User: The target is a PAS domain-containing protein from Kordiimonas.

Target sequence: MSEYTDLIKQIPLDPRPDLPIFSNILELYYSKRGSKILPSWSDFIITDFIGWHANMALSEKEGGDFRFRIFGTGFADLFGSDFTGKRLCESMAAGHTEACKAHFVNLVQEKHIGWVKGNLPIEGRDFLPFEVIDLPLQDDNGEVTKFLHFISV

Starting binder sequence: FDIHLTQQQLFKLLDKIYDAFKNGKLSSEQFSEFIKKLAKIQSKIKSEDEIAEEHLQELIRLFAEVA

Model: All structures and binding effects discussed here are computed, not measured.

User: Is Gln7Met + Tyr18Lys + Ala39Val in the binder a predicted upgrade over the starting design, our reference?

Model: No, it is a large predicted downgrade. In the reference, Gln7 hydrogen-bonds to target Trp41, Tyr18 rests against target Ile50 and His53, and Ala39 grazes target Ile46. The variant cannot be placed reliably on the target, so its contacts are unknown and no single replacement can be blamed.

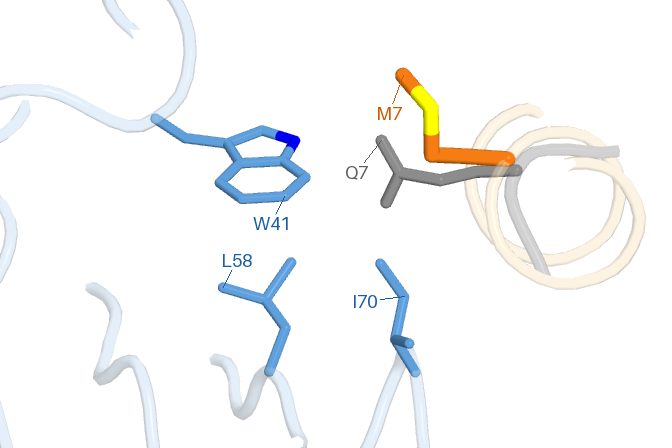
Gln7Met overlaid on the reference pose near target Trp41, Leu58 and Ile70, with the old side chain gray, the new one orange and target residues blue. The close-ups each come from a single predicted structure, whose polar contacts are dashed; the description keeps to bonds found in a majority of the models.

User: Is complex formation favoured or disfavoured by Lys46Ile?

Model: Neither; predicted formation is about the same. Lys46, in the binder's second helix, hydrogen-bonds to the backbone of target Ser42 and Phe44. Isoleucine cannot make those bonds but still lies against Ser42, and binder Leu38 gains contact with target Ile46, which may compensate.

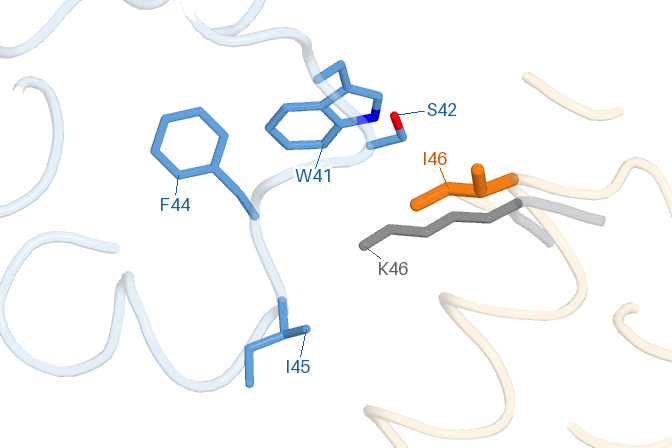
Lys46Ile beside target Trp41, Ser42, Phe44 and Ile45.

User: Is the Gln8Thr variant predicted to bind less well than the reference?

Model: Yes, weaker binding is predicted. Gln8, in the binder's first helix, leans on target Thr84. Threonine keeps that contact and adds a hydrogen bond to the backbone of target Arg69, so the contacts don't explain the decline. Its branched side chain may suit the helix less well.

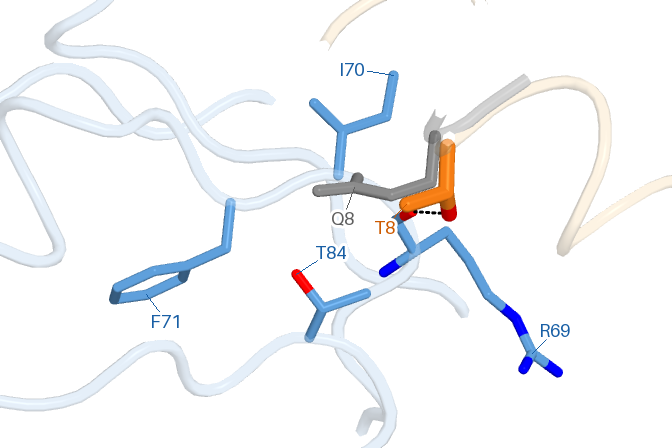
Gln8Thr near target Arg69 and Thr84.

User: Should I expect Gln8Tyr to boost binding?

Model: No, expect a decline. Tyrosine stays against target Thr84 and reaches target Asp82 with a hydrogen bond, but binder Asp15 loses its bond to target His53. Accommodating the ring may shift the helix, trading one polar contact for a more useful one.

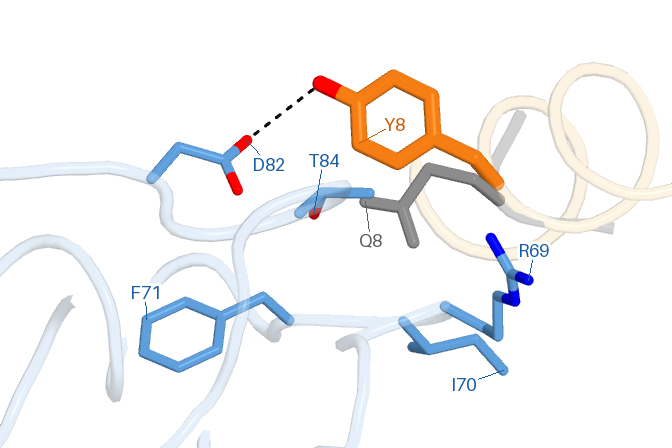
Gln8Tyr near target Asp82 and Thr84.

User: Could Glu29Ala give the binder a tighter hold?

Model: No, the modelled hold stays similar. Neither glutamate nor alanine at this second-helix position makes lasting contact with the target. Binder Ile35 loses touch with target Ile50, apparently at little cost.

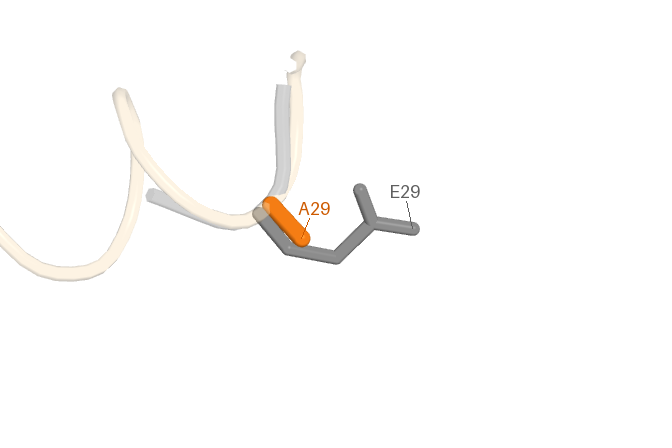
Glu29Ala, with no target residue close enough to be drawn.

User: Is Lys12Arg + Asp15Asn + Leu38Tyr an upgrade?

Model: No, it is a severe predicted downgrade. In the reference, Lys12 forms a salt bridge with target Asp82, Asp15 hydrogen-bonds to target His53 and Thr73, and Leu38 brushes target Ile46. No dependable arrangement emerges for the variant. Losing the aspartate's charge or crowding in a tyrosine could matter, but the effects can't be separated.

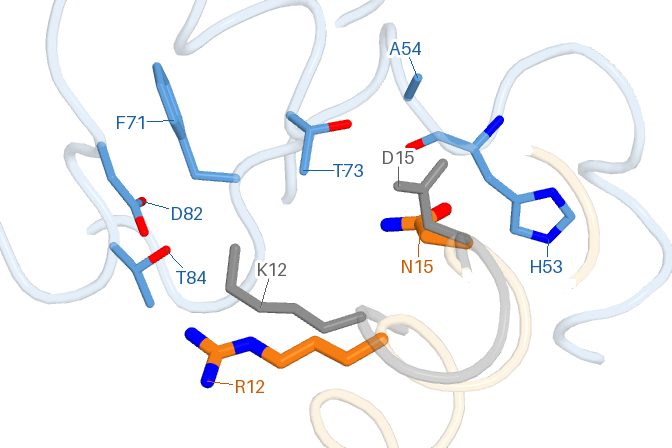
Asp15Asn and Lys12Arg near target His53, Thr73 and Asp82.

User: Does Gln8Lys favour or disfavour complex formation?

Model: It is predicted to disfavour it strongly. Lysine retains the contact with target Thr84 but gains no salt bridge with nearby target Asp82. As with tyrosine here, binder Asp15 loses its hydrogen bond to target His53, which may account for part of the drop.

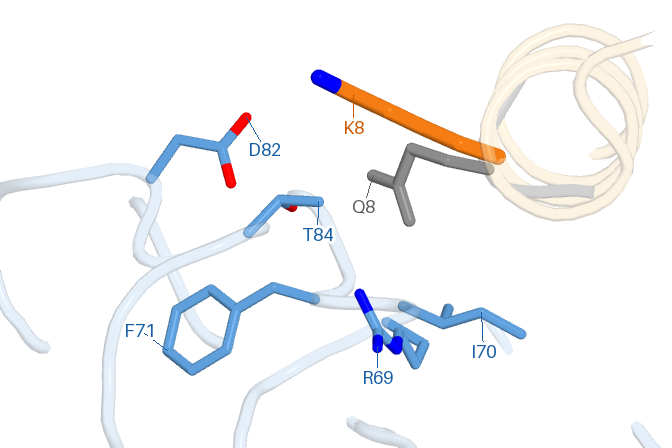
Gln8Lys near target Arg69, Asp82 and Thr84.

User: Is weaker binding expected from Asp15Tyr?

Model: Yes, much weaker binding is expected. The ring lies against target His53, Ala54 and Thr73, but the aspartate's hydrogen bonds to His53 and Thr73 are gone, and binder Ile35 leaves target Ile50. This spot seems to need a compact hydrogen-bond acceptor more than extra surface.

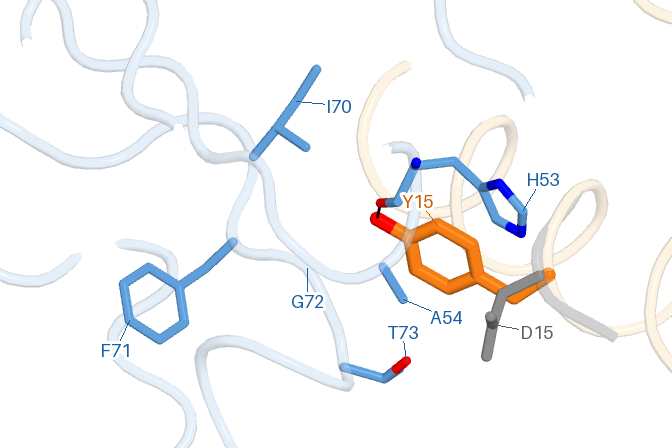
Asp15Tyr beside target His53, Ala54 and Thr73.

User: Should I expect a boost from Lys46Arg?

Model: Yes, a boost is predicted, and this variant becomes the reference. Arginine keeps the contact with target Ser42 and the bond to the backbone of target Phe44, while its other backbone bond moves from Ser42 to target Trp41. Its broad guanidinium group probably spans these carbonyls better than lysine's single amine. Since isoleucine matched lysine, the geometry of the bonds may matter more than their mere presence.

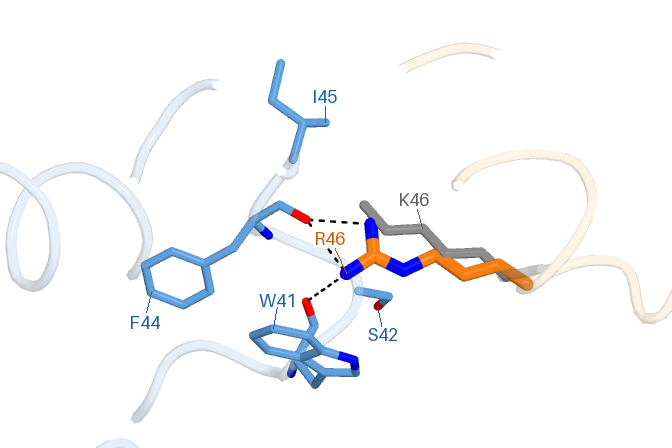
Lys46Arg beside target Trp41, Ser42 and Phe44.

User: Could His4Asp + Gln8Glu + Arg46Gln tighten the hold?

Model: No, a looser hold is predicted. Asp4 turns histidine's simple contact with target Arg69 into a salt bridge, but also sits near the like charge of target Glu60. Glu8 remains against target Thr84. Gln46 touches target Ser42 without arginine's backbone bonds. Either the repulsion or the lost bonds could outweigh the new bridge.

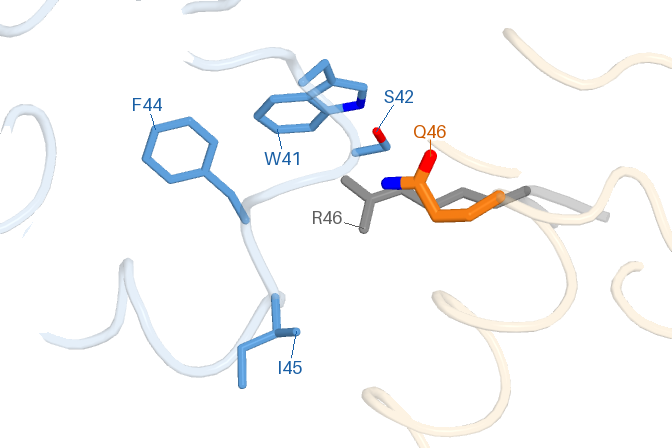
Arg46Gln beside target Trp41, Ser42 and Phe44.

User: Is Asp15Leu an upgrade over the reference?

Model: No, it is a major predicted downgrade, with no trustworthy bound structure. Leucine is close to aspartate in size but cannot hydrogen-bond to target His53 or Thr73. Together with the tyrosine result, this suggests that the site depends on aspartate's polar chemistry.

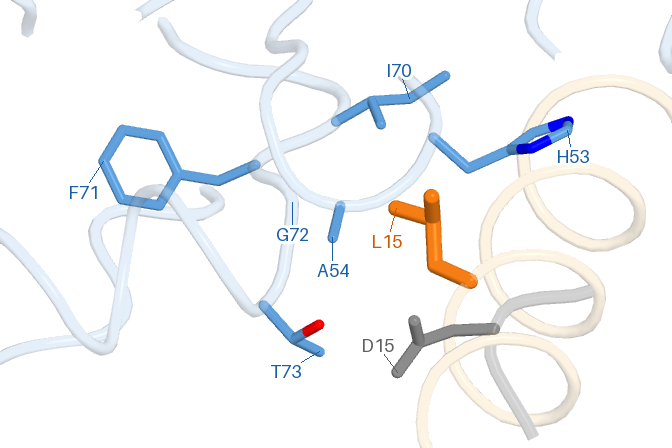
Asp15Leu near target His53 and Thr73.

User: Is complex formation favoured or disfavoured by Gln7Lys?

Model: It is heavily disfavoured in the predictions. Gln7 hydrogen-bonds to target Trp41 and nestles against target Ile70, whereas lysine keeps no stable contact. Binder Leu38 picks up target Ile46, while binder Ile35 loses target Ile50. A charge is probably unwelcome beside the largely nonpolar Trp41 and Ile70.

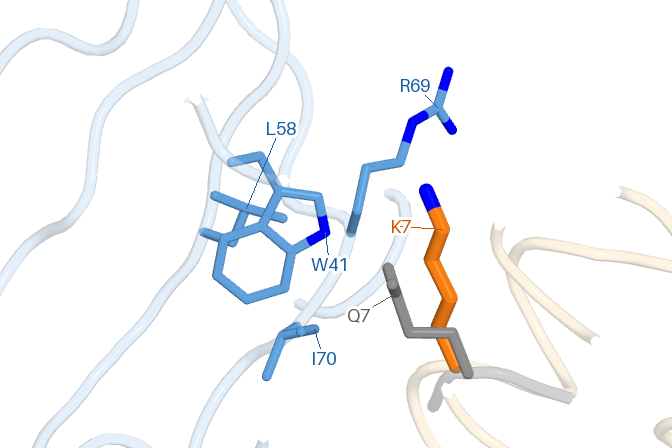
Gln7Lys near target Trp41, Leu58 and Ile70.

User: Would the Leu10Phe variant be expected to bind less well?

Model: Yes, far weaker binding is predicted. Both side chains meet target Ile46, but with the ring present, binder Phe11 loses Ile46 and binder Ile35 loses target Thr47 and Ile50. Binder Leu38 does gain contact with Ile46. The bulkier residue seems to disturb how both helices fit around this hydrophobic patch.

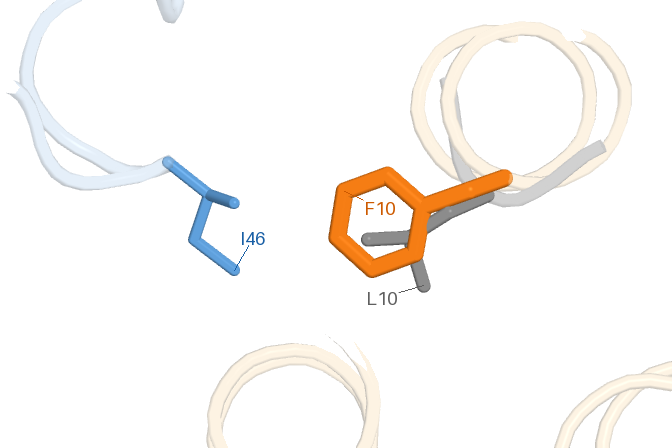
Leu10Phe beside target Ile46.

User: Should I expect Gln7Met alone to boost binding?

Model: No, expect essentially no change. Methionine gives up the hydrogen bond to target Trp41 and only skims target Ile70. That bond therefore looks dispensable, and lysine's cost more likely comes from its charge. It also suggests that Gln7Met was not the main problem in the first variant.

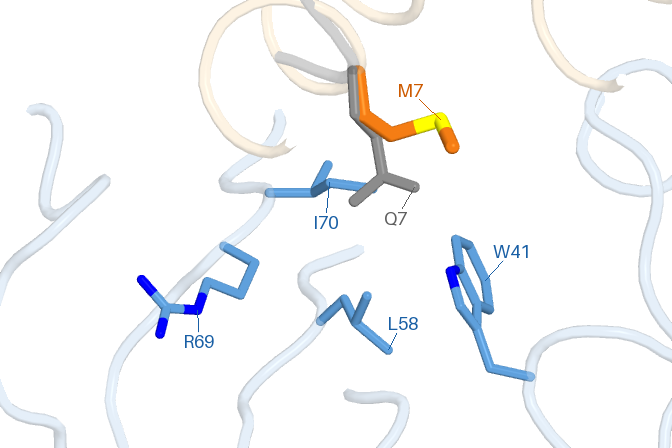
Gln7Met near target Trp41 and Ile70.

User: Could Gln8Ala + Ala39Val + Val66Ala give a tighter hold?

Model: Yes, a tighter hold is predicted, and this becomes the reference. Ala8 only lightly touches target Arg69 and Thr84, Val39 grazes target Thr47 as well as Ile46, and position 66, in the third helix, stays off the interface. Binder Gln7 gains packing with target Trp41 and binder Leu14 with target Ile50, while binder Ile35 leaves Thr47 and Ile50. A small residue at position 8 may let the first helix settle better, but no replacement can be credited individually.

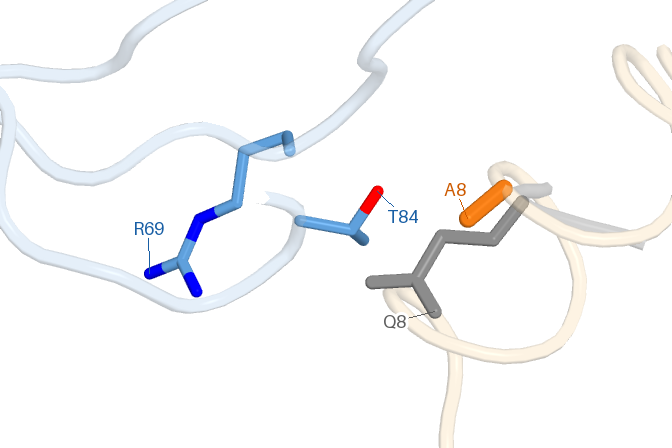
Gln8Ala near target Arg69 and Thr84.

User: Is Phe11Trp an upgrade?

Model: No, it is a sideways move in the predictions. Phe11 sits in a hydrophobic pocket formed by target Trp41, Ile46, Phe49, Met56 and Ile70. Tryptophan meets the same residues, and binder Asp15 adds packing with target Thr73. The pocket appears to accept a larger aromatic ring without rewarding it.

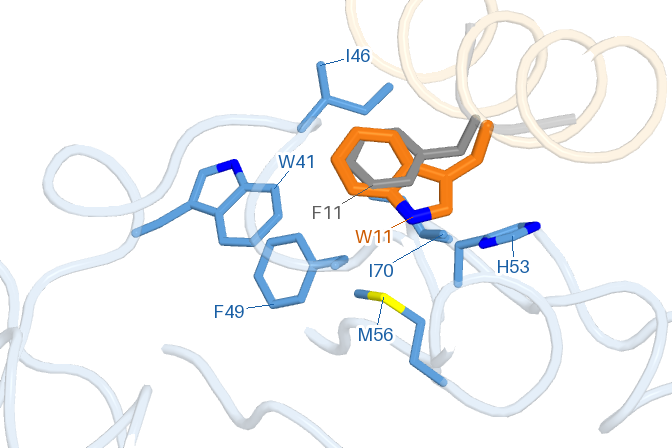
Phe11Trp among target Trp41, Ile46, Phe49, Met56 and Ile70.

User: Does Leu10Lys favour or disfavour complex formation?

Model: It is predicted to disfavour it sharply. Lysine still lies against target Ile46, but brings a charge to a nonpolar surface. Despite some new packing elsewhere, binder His4 loses target Arg69, binder Gln42 loses target Ile45, and binder Asp15 loses its bond to target His53. Given the phenylalanine result, both leucine's shape and its hydrophobicity seem to matter.

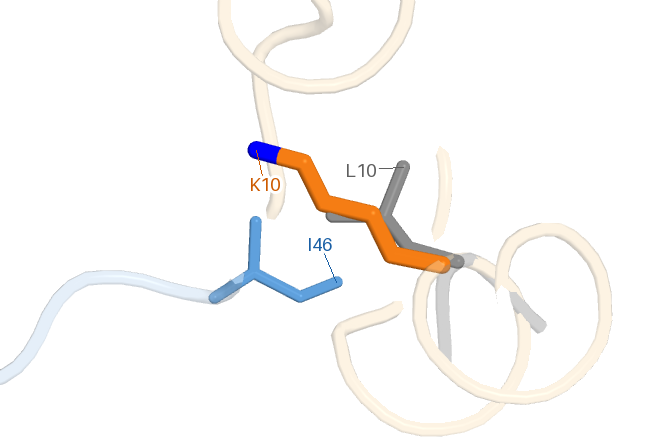
Leu10Lys beside target Ile46.

User: Is weaker binding predicted for Gln7Phe + Ala8Glu + Arg46Tyr?

Model: Yes, a steep fall is predicted. Phe7 loses the hydrogen bond to target Trp41 and the contact with target Ile70, and Glu8 puts a negative charge near target Asp82. Binder Leu14 also leaves target Ile50. Tyr46 preserves the backbone bonds to target Trp41 and Phe44, so the first-helix replacements are likelier causes, though none is isolated.

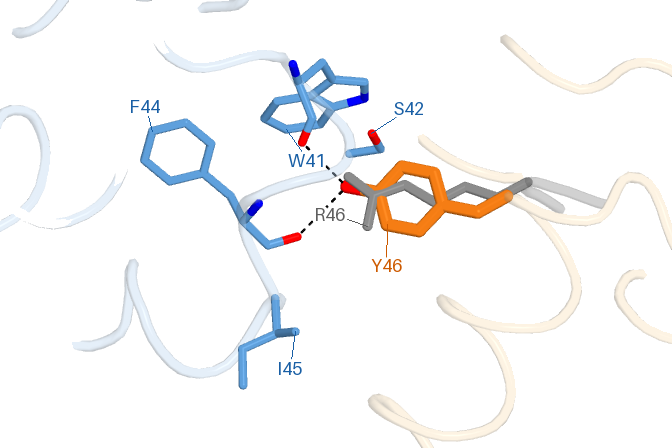
Arg46Tyr beside target Trp41, Ser42 and Phe44.

User: Should I expect Phe11Asp + Lys12Arg + Val39Ala to boost binding?

Model: No, expect a large decline, with no credible placement on the target. In the reference, Phe11 fills the hydrophobic pocket, Lys12 bonds to target Asp82 and the backbone of target Phe71, and Val39 makes only light contact. A small, charged aspartate facing that pocket is the likeliest cause. However, Lys12Arg appears in another poorly placed variant and is never tested alone.

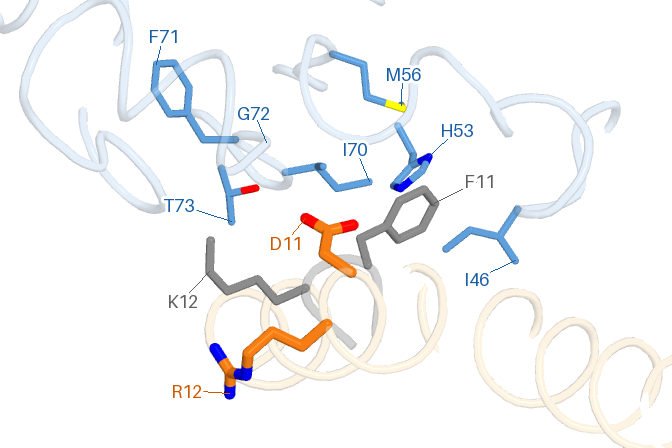
Phe11Asp and Lys12Arg near target Ile46, Met56, Ile70 and Phe71.

User: Which design is best overall, and what does this target want from a binder?

Model: The best carries Gln8Ala + Ala39Val + Lys46Arg + Val66Ala. It is predicted to bind far better than the starting design, and its interface is modelled with confidence.

Final binder sequence: FDIHLTQAQLFKLLDKIYDAFKNGKLSSEQFSEFIKKLVKIQSKIRSEDEIAEEHLQELIRLFAEAA

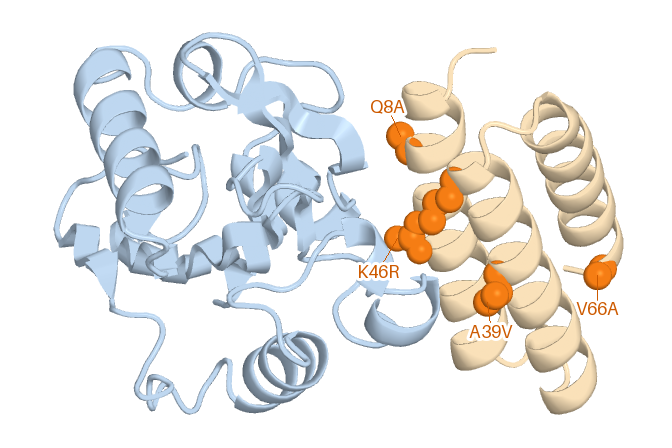
The whole final complex, with the target pale blue, the binder pale orange and side chains that differ from the start as orange spheres.

The predictions favour a hydrophobic centre on the binder's first helix. Position 11 suits phenylalanine or tryptophan in the pocket of target Trp41, Ile46, Phe49, Met56 and Ile70. Position 10 favours leucine against target Ile46. Binder Leu14 and Tyr18 cover target Ile50 and His53, and binder Gln42 meets target Ile45 and Ile46, though none of these is varied alone.

Around that centre, the predictions favour aspartate at position 15 for target His53 and Thr73, and arginine at position 46 for the backbone of target Trp41 and Phe44. The best design also keeps Lys12 paired with target Asp82. Position 7 accepts uncharged glutamine or methionine, and position 8 does best as alanine, albeit alongside other replacements.

The predictions argue against lysine at positions 7, 8 or 10, aromatic bulk at 8 or 10, threonine at 8, and leucine or tyrosine at 15. Less certainly, they discourage acidic residues in the pocket or near target Glu60 and Asp82. An added hydrogen bond or salt bridge does not guarantee better predicted binding, especially when an existing contact is lost with it.